The starting design was an antibody Fv directed at a tail assembly chaperone from Bifidobacterium.

Target: MTAKKNDTETPKKEFPETFGQLVEEYPELKGLPELVPARDFNAEQSADFTVLLTLLDTQMPGLDAKDDPMDAALLVARVVSISNDFYKGLAKDEKAYEQWATGRDGNVLFSAFLALSMFYRVELGKSEASRTPTETARSN

Starting Fv, numbered sequentially along each chain: VH: QVQLQQPGAELVKPGASVKLSCKASGYNFLGIPMHWVKQRPGRGLEWIGRIFPSSGVTKYNEKFKSKATLTVDKPSSTAYMQLSSLTSEDSAVYYCAREKNWNFFSLAYWGQGTTLTVSS VL: QAVVTQESALTTSPGETVTLTCRSSTGAVADRYVANWVQEKPDHLFTGLIGGTSKRLPGVPARFSGSLIGDKAALTITGAQTEDEAIYFCALSRRRTFVFGGGTKLTVL

Backbone model:
Amino acid sequence: MTAKKNDTETPKKEFPETFGQLVEEYPELKGLPELVPARDFNAEQSADFTVLLTLLDTQMPGLDAKDDPMDAALLVARVVSISNDFYKGLAKDEKAYEQWATGRDGNVLFSAFLALSMFYRVELGKSEASRTPTETARSN
Amino acid sequence: QVQLQQPGAELVKPGASVKLSCKASGYNFLGIPMHWVKQRPGRGLEWIGRIFPSSGVTKYNEKFKSKATLTVDKPSSTAYMQLSSLTSEDSAVYYCAREKNWNFFSLAYWGQGTTLTVSS
Amino acid sequence: QAVVTQESALTTSPGETVTLTCRSSTGAVADRYVANWVQEKPDHLFTGLIGGTSKRLPGVPARFSGSLIGDKAALTITGAQTEDEAIYFCALSRRRTFVFGGGTKLTVL
């Protein structure tokens, strides 16, 4: 008898189910070249993504980005810099990625990276939930 | 603190247009979508639509597609909703509301609303 | 488009447990939606209470809880207090769009 995972979690129903749908809802991502999917993250990519998510979860509630325009700009710059390093490392064609990321408004990149991070958080959660962590068949 | 500041009241004539404002402070305005909600007396709430301030991209409730237009002014951190071809059915309180954070979309923070009266 | 239905009014007493429900015309709430709850106090003071169906928002007292009961979403107030007298709206969400119920007026006597 299979126990159903808690699929009532907010992120899954609130996020697009495919990358194509994501781009339709978040046109900031138009033209983004193919990235490594969450299910194919190596250990370093998974750890680096945790750092990115930790930055977003701690900084985005915005207490430090109050009405001061400089504080807001610094948050945008920090998020964009760390996100770009991470997602560039996922690009299967790094030159195409650099072209997509070049000449863009920083606020547009900020929004694009938030959308990507939401999508990948859900996709990585799905990948983790589909595994059988107690199975000993992994003796390779 | 997160604050969403709206004017208290607007009085307009039928057939006119009005542009309602919502000035945001206490967070990164560009990073979080802004939503608009209509409340008529005795009639609960209706979701009108949302806007992503960074890109200007909108999504509307089908009922409001021809009535409402959502925009932002990035420098002033102000969201706007223009309502066109006003009738008495548009008399209501209109709220702006912000999602909790980048990854949790519940409408956690609300403005105090603008009471729109459409009077002939 | 879904019609979201709530009790129009409920009465409780201080210290009692009361449960408000939220139903979707499209079937079980959890099939398509995440449930959210907001509180309206006089004059037009809206505060988010519950998001993600069961997650309390910051600053919300522990007596408020969200859940699923059968096909409905539910807001439970365990040990109601006089300041809980308010109108409670259910908001069902999907893809960052919302459908609101008509609201439940809770009286605490």

All structures and effects described here came from computation, not from experiment. VH W102 lay against target L56, M60, M118 and R121, with hydrogen bonds to D57 and the L56 backbone, while VH F105 rested on E14, F15 and M118. The VL loops held target K13 and E14, largely through backbone hydrogen bonds, and VH R50 and VL R95 formed salt bridges with E25. Each candidate was built on the reference, the best design up to that point, and compared with it.

The first change to the binder was VH W102F, and the predicted outcome for binding was a steep decline. The candidate could not be placed reliably on the target. Phenylalanine is smaller than tryptophan and lacks its ring NH, so it probably could not both cover the hydrophobic patch and donate a hydrogen bond.

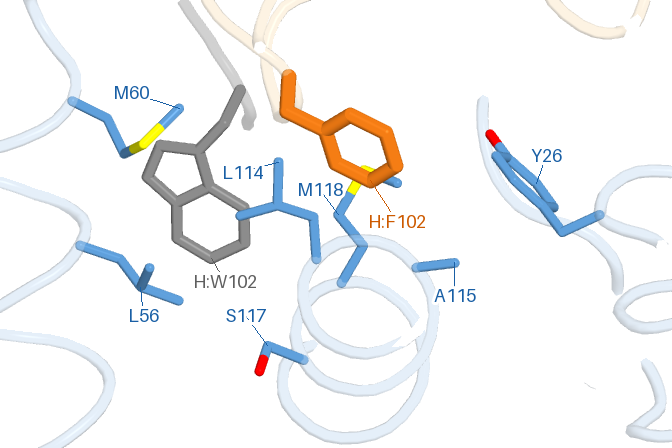
VH W102F overlaid on the earlier pose near target L56, M60 and M118, with the old side chain gray, the new one orange and target residues blue. Dashes in these pictures mark polar contacts in a single prediction; the text follows the consensus of the predictions, so the two can differ.

Per the model, binding after VH F52E + VL R96K moved sharply downward, and no dependable pose emerged. F52 had made no stable contact, whereas R96 had hydrogen-bonded to target E14 and Y26 and touched M118. Lysine may not reproduce those bonds, or glutamate may be repelled by the nearby target E25.

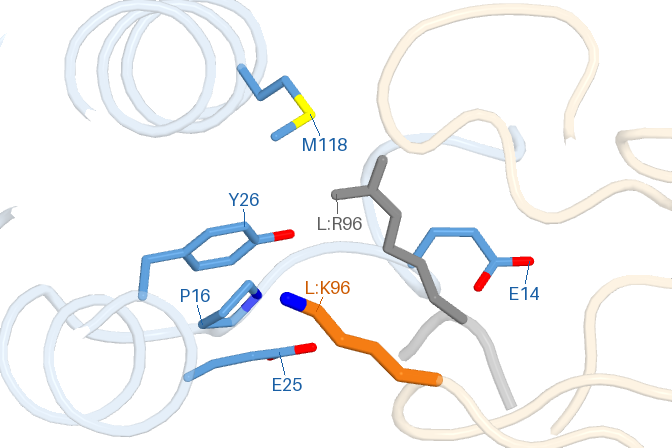
VL R96K overlaid on the earlier pose, with target E14, Y26 and M118.

The computed verdict on VH L30Y + VL R94Q was improved binding, and this candidate became the reference. L30 had only grazed target N107, but the larger tyrosine packed against it. Glutamine, like the arginine before it, merely brushed K13 and E14. New hydrogen bonds also joined VH S54 to target E28 and VH N103 to D57, although VH W102 left R121. Neither mutation could be credited alone.

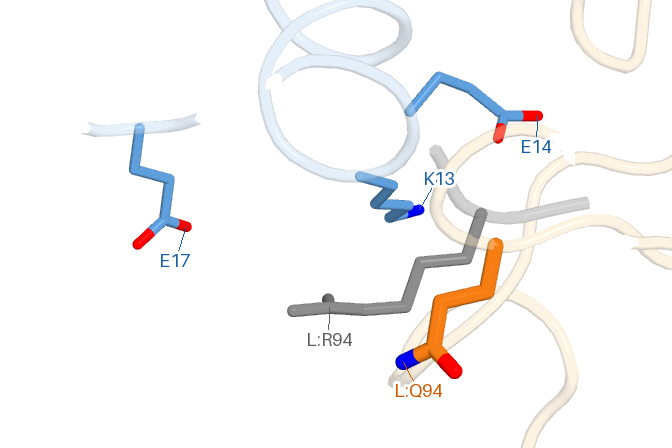
VL R94Q beside target K13, E14 and E17.

Next came VH S54D + VL S93D, for which the predicted outcome was a large decline, with no trustworthy pose. S54 had hydrogen-bonded to target E28 and S111, and S93 to E14. Each aspartate put a negative charge where a hydroxyl had met a glutamate, making repulsion a plausible cause.

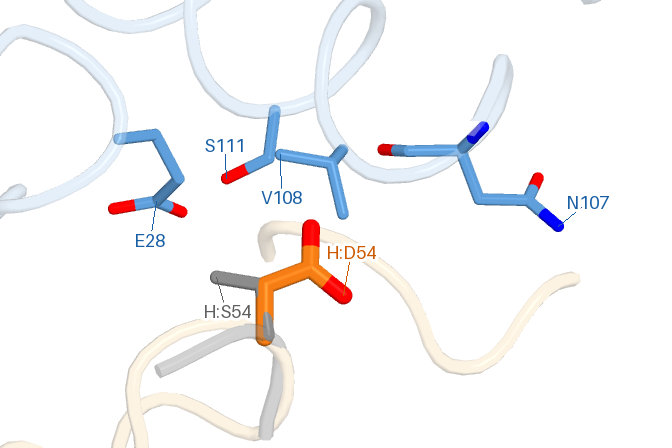
VH S54D overlaid on the earlier pose, with target E28 and S111.

Relative to the reference, modelled binding after VH S55L fell a long way. The serine had sat against target P27, and the leucine version found no convincing placement. This spot may leave little room for a larger side chain.

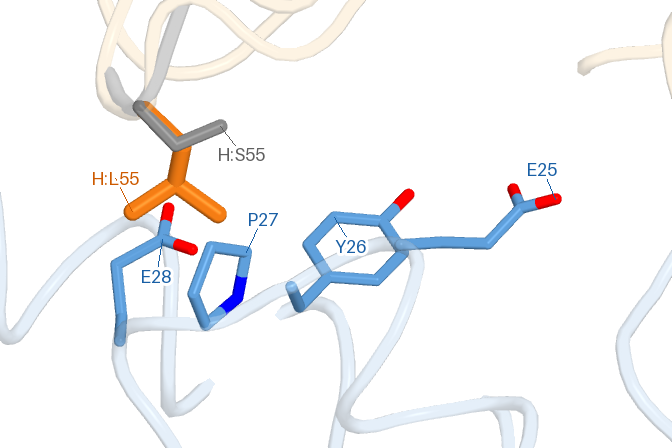
VH S55L overlaid on the earlier pose, with target P27 and E28.

The verdict on VL R95G was greatly reduced predicted binding. Arginine had lain across target F15 and P16, paired with E25, and formed backbone hydrogen bonds with K13 and E14. Glycine kept only the K13 bond, and VL Y33 and V34 lost their contacts with K13. Removing the side chain and adding flexibility apparently loosened the neighboring loop too.

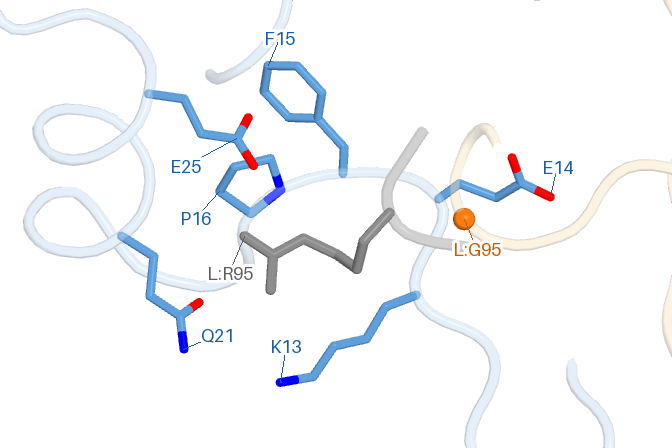
VL R95G with target K13, E14, F15, P16 and E25.

The binder then received VH Y30F + VL R96Y, and the expected outcome for binding was a severe decline. Y30 had rested on target N107 and R96 had bonded to E14 and Y26, but the new pose was too uncertain to read. Either the missing hydroxyl or the exchange of a flexible cation for a rigid ring could have been responsible.

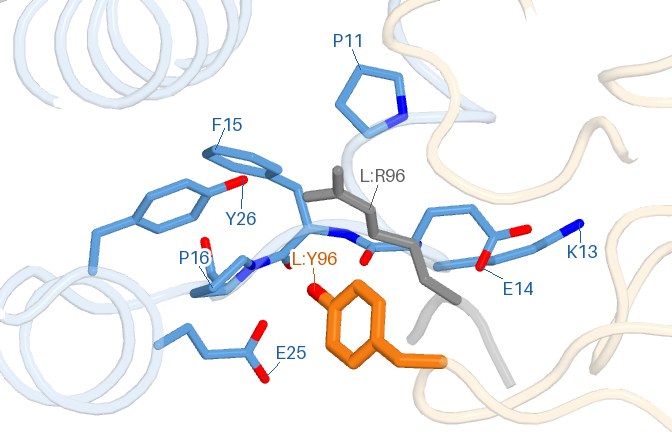
VL R96Y overlaid on the earlier pose, with target E14, F15 and Y26.

Per the model, binding after VH G26H + VH S54I moved upward, and both mutations were carried forward. Glycine had only skirted target L63, D64 and K66, whereas histidine packed on D64 and hydrogen-bonded to D67. Isoleucine traded the serine's hydrogen bonds for packing against V108 and S111, a reasonable match for a branched hydrophobic side chain. The added contact seemingly outweighed the lost bonds, which included VL R95 to target K13, though each mutation's share was unknown.

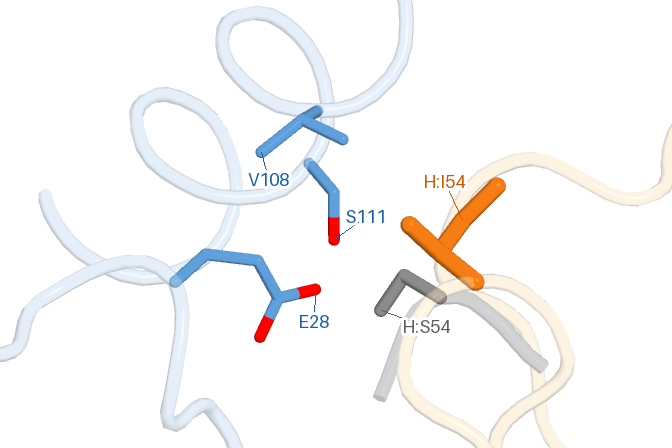
VH S54I with target E28, V108 and S111.

The computed verdict on VH S55R + VL R32M was much weaker binding. The new arginine lay against target E28 instead of P27, without forming a salt bridge, and VL R95 lost its salt bridge to E25. VL position 32 hardly reached K13 in either form. As with leucine, bulk at VH 55 may have been the difficulty, although the second mutation clouded the comparison.

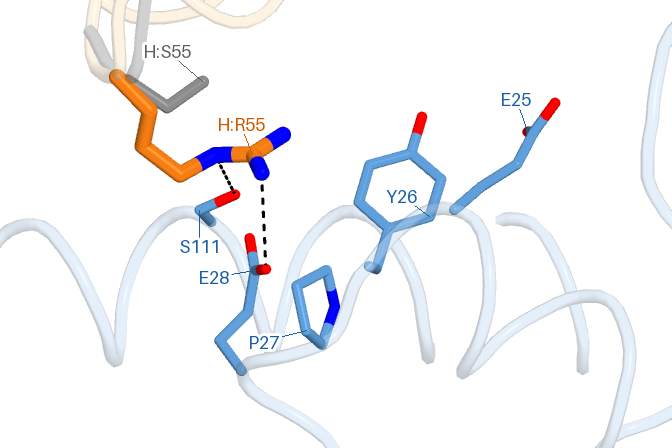
VH S55R near target P27 and E28, with the old binder overlaid on the new pose.

The next change was VH F105N, and the predicted outcome was a decline in binding. The ring had touched target T10, E14, F15 and M118, while asparagine reached only E14, to which it hydrogen-bonded. That bond, and new ones from VH V2 and N101 to target D64, apparently did not replace the hydrophobic contact with F15 and M118.

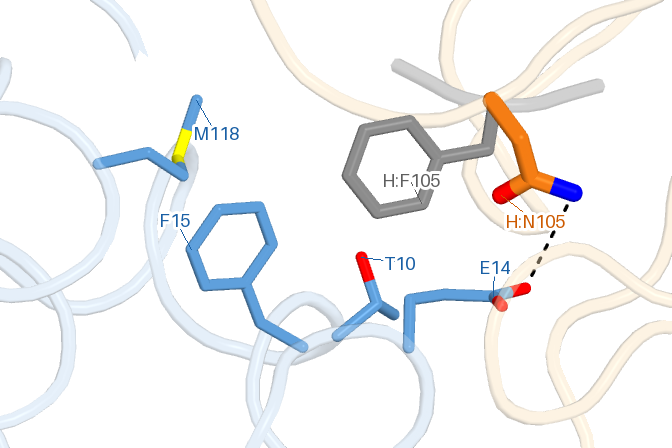
VH F105N with target T10, E14, F15 and M118.

Modelled binding after VL A30Q + VL S93H dropped far below the reference. Position 30 lost its backbone hydrogen bond to target K13, and histidine scarcely met E14, which the serine had bonded. Several VH contacts also disappeared. Larger residues may have disturbed the close fit around K13 and E14.

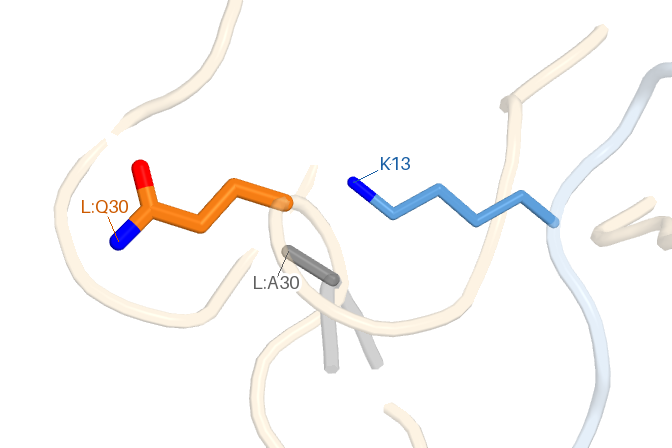
VL A30Q beside target K13.

The verdict on VH F52H was improved predicted binding, making it the new reference. Phenylalanine had by then come to pack against target E25 and Y26. Histidine kept the Y26 contact and added a hydrogen bond to S111, so a smaller, polar ring seemed to suit this partly polar site. Elsewhere, VH Q1, V2 and N101 gained hydrogen bonds to target D67, D64 and M60, respectively, while VH H26 lost its bond to D67. The benefit may therefore have been spread across the interface.

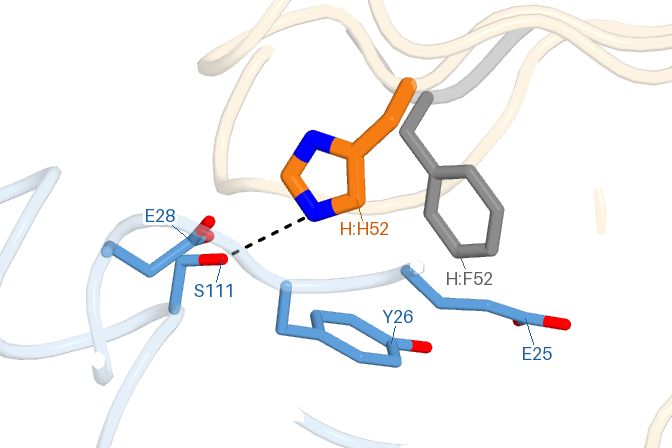
VH F52H with target E25, Y26 and S111.

The binder was then given VH I54L + VL R96H, and the computed outcome was a major decline in binding. Leucine contacted target N107 in place of V108. Histidine kept the hydrogen bond to Y26 but lost E14, and VL K55 lost its salt bridge to D7. Every replacement of R96 had fared badly, suggesting that arginine's reach and charge mattered, but each had come with another mutation.

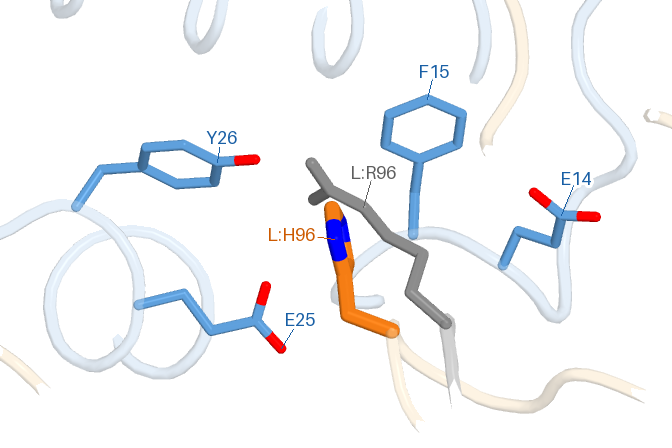
VL R96H with target E14, F15 and Y26.

Per the model, binding after VH N101S + VH N103Y moved downward. N101 had packed and hydrogen-bonded against target M60 and D64, and the shorter serine held neither. Tyrosine replaced a hydrogen bond to R121 with packing on M118 and R121. VH Q1, V2 and Y109 also lost their bonds to D67 and D64, so a weaker hold on that acidic patch was a likely contributor.

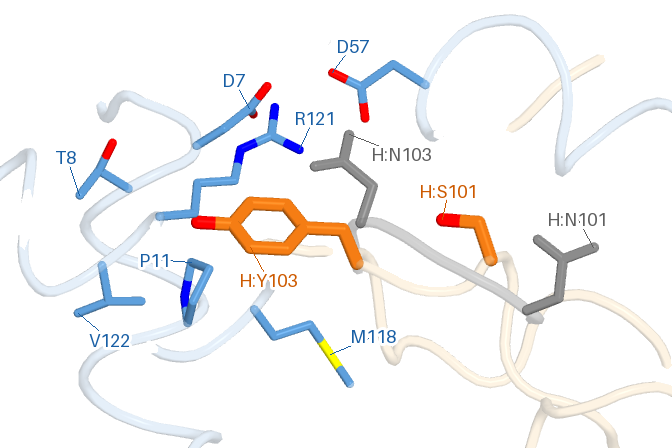
VH N101S + VH N103Y with target D57, M118 and R121.

The computed verdict on VL Y33S was essentially unchanged binding, and the reference was retained. Both residues hydrogen-bonded to target K13 through the backbone, which probably explains why the ring was dispensable.

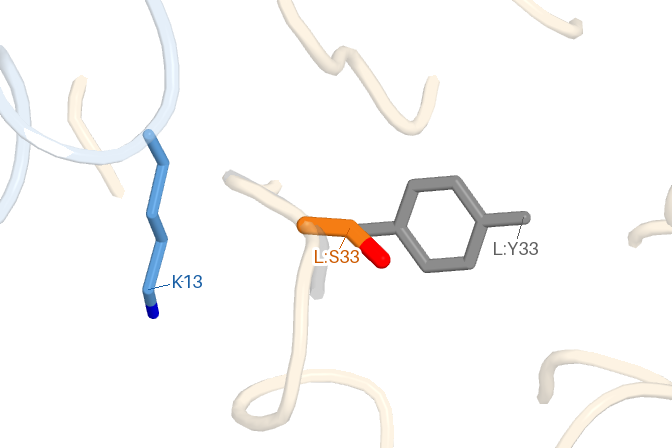
VL Y33S beside target K13.

Another candidate carried VH H52T + VH Y109W. The predicted outcome was little change in binding, and the reference stayed. Threonine gave up the contacts with target Y26 and S111, while tryptophan still lay against D64 but lacked the tyrosine's hydrogen bond. The contacts did not explain why these losses cost so little.

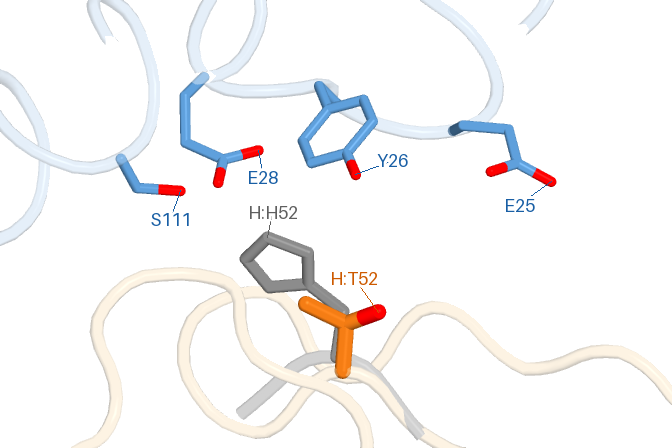
VH H52T with target E25, Y26 and S111.

Modelled binding after VH R50I moved neither clearly up nor down, so the mutation was not kept. The salt bridge to target E25 vanished and isoleucine found no lasting partner, while VH I54 gained contact with E28. The bridge may have contributed little, as is common when charges must shed water to pair.

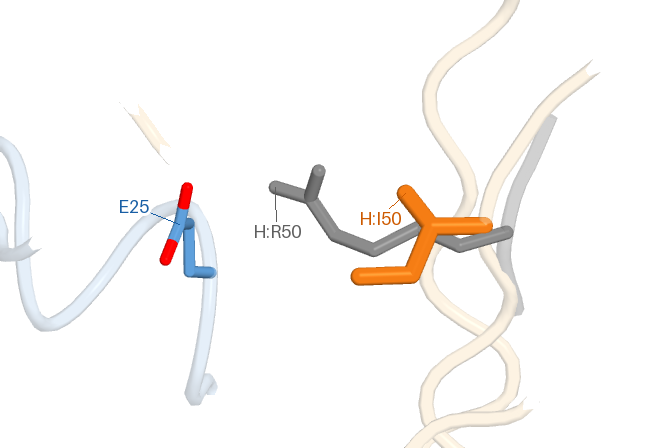
VH R50I beside target E25.

The best design overall was the reference established by VH F52H. It carried VH G26H + L30Y + F52H + S54I and VL R94Q, had a confidently modelled interface, and was predicted to bind far better than the starting Fv.

Final design: VH: QVQLQQPGAELVKPGASVKLSCKASHYNFYGIPMHWVKQRPGRGLEWIGRIHPISGVTKYNEKFKSKATLTVDKPSSTAYMQLSSLTSEDSAVYYCAREKNWNFFSLAYWGQGTTLTVSS VL: QAVVTQESALTTSPGETVTLTCRSSTGAVADRYVANWVQEKPDHLFTGLIGGTSKRLPGVPARFSGSLIGDKAALTITGAQTEDEAIYFCALSQRRTFVFGGGTKLTVL

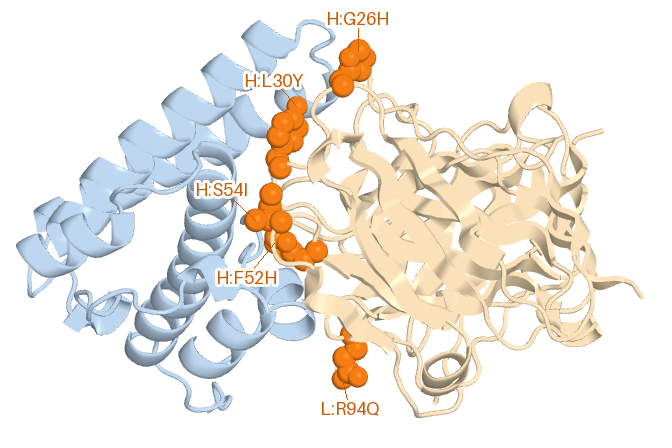
The final complex, with the target pale blue, the binder pale orange and the side chains that differ from the start as orange spheres.

The predictions favored large aromatic residues at the core: tryptophan at VH 102 against target L56, M60, L114 and M118, with a hydrogen bond to D57, and phenylalanine at VH 105 against F15 and M118. They also favored arginine at VL 95, along target K13 and E14. Paired mutations pointed less firmly to arginine at VL 96, serine at VL 93, alanine at VL 30, and asparagine at VH 101 and 103, facing D64 and R121.

Around that core, the preferred residues were a small serine at VH 55 beside target P27 and histidine rather than phenylalanine at VH 52 near Y26 and S111. Isoleucine at VH 54 on V108 and tyrosine at VH 30, finally resting on L63 and F110, each arrived in a favorable pair. The side chains of VL 33 and VH 50 appeared replaceable. The predictions argued against shrinking the core aromatics, stripping the VL arginines at 95 and 96, crowding P27 or the K13–E14 segment, and placing acidic residues beside the target's glutamates.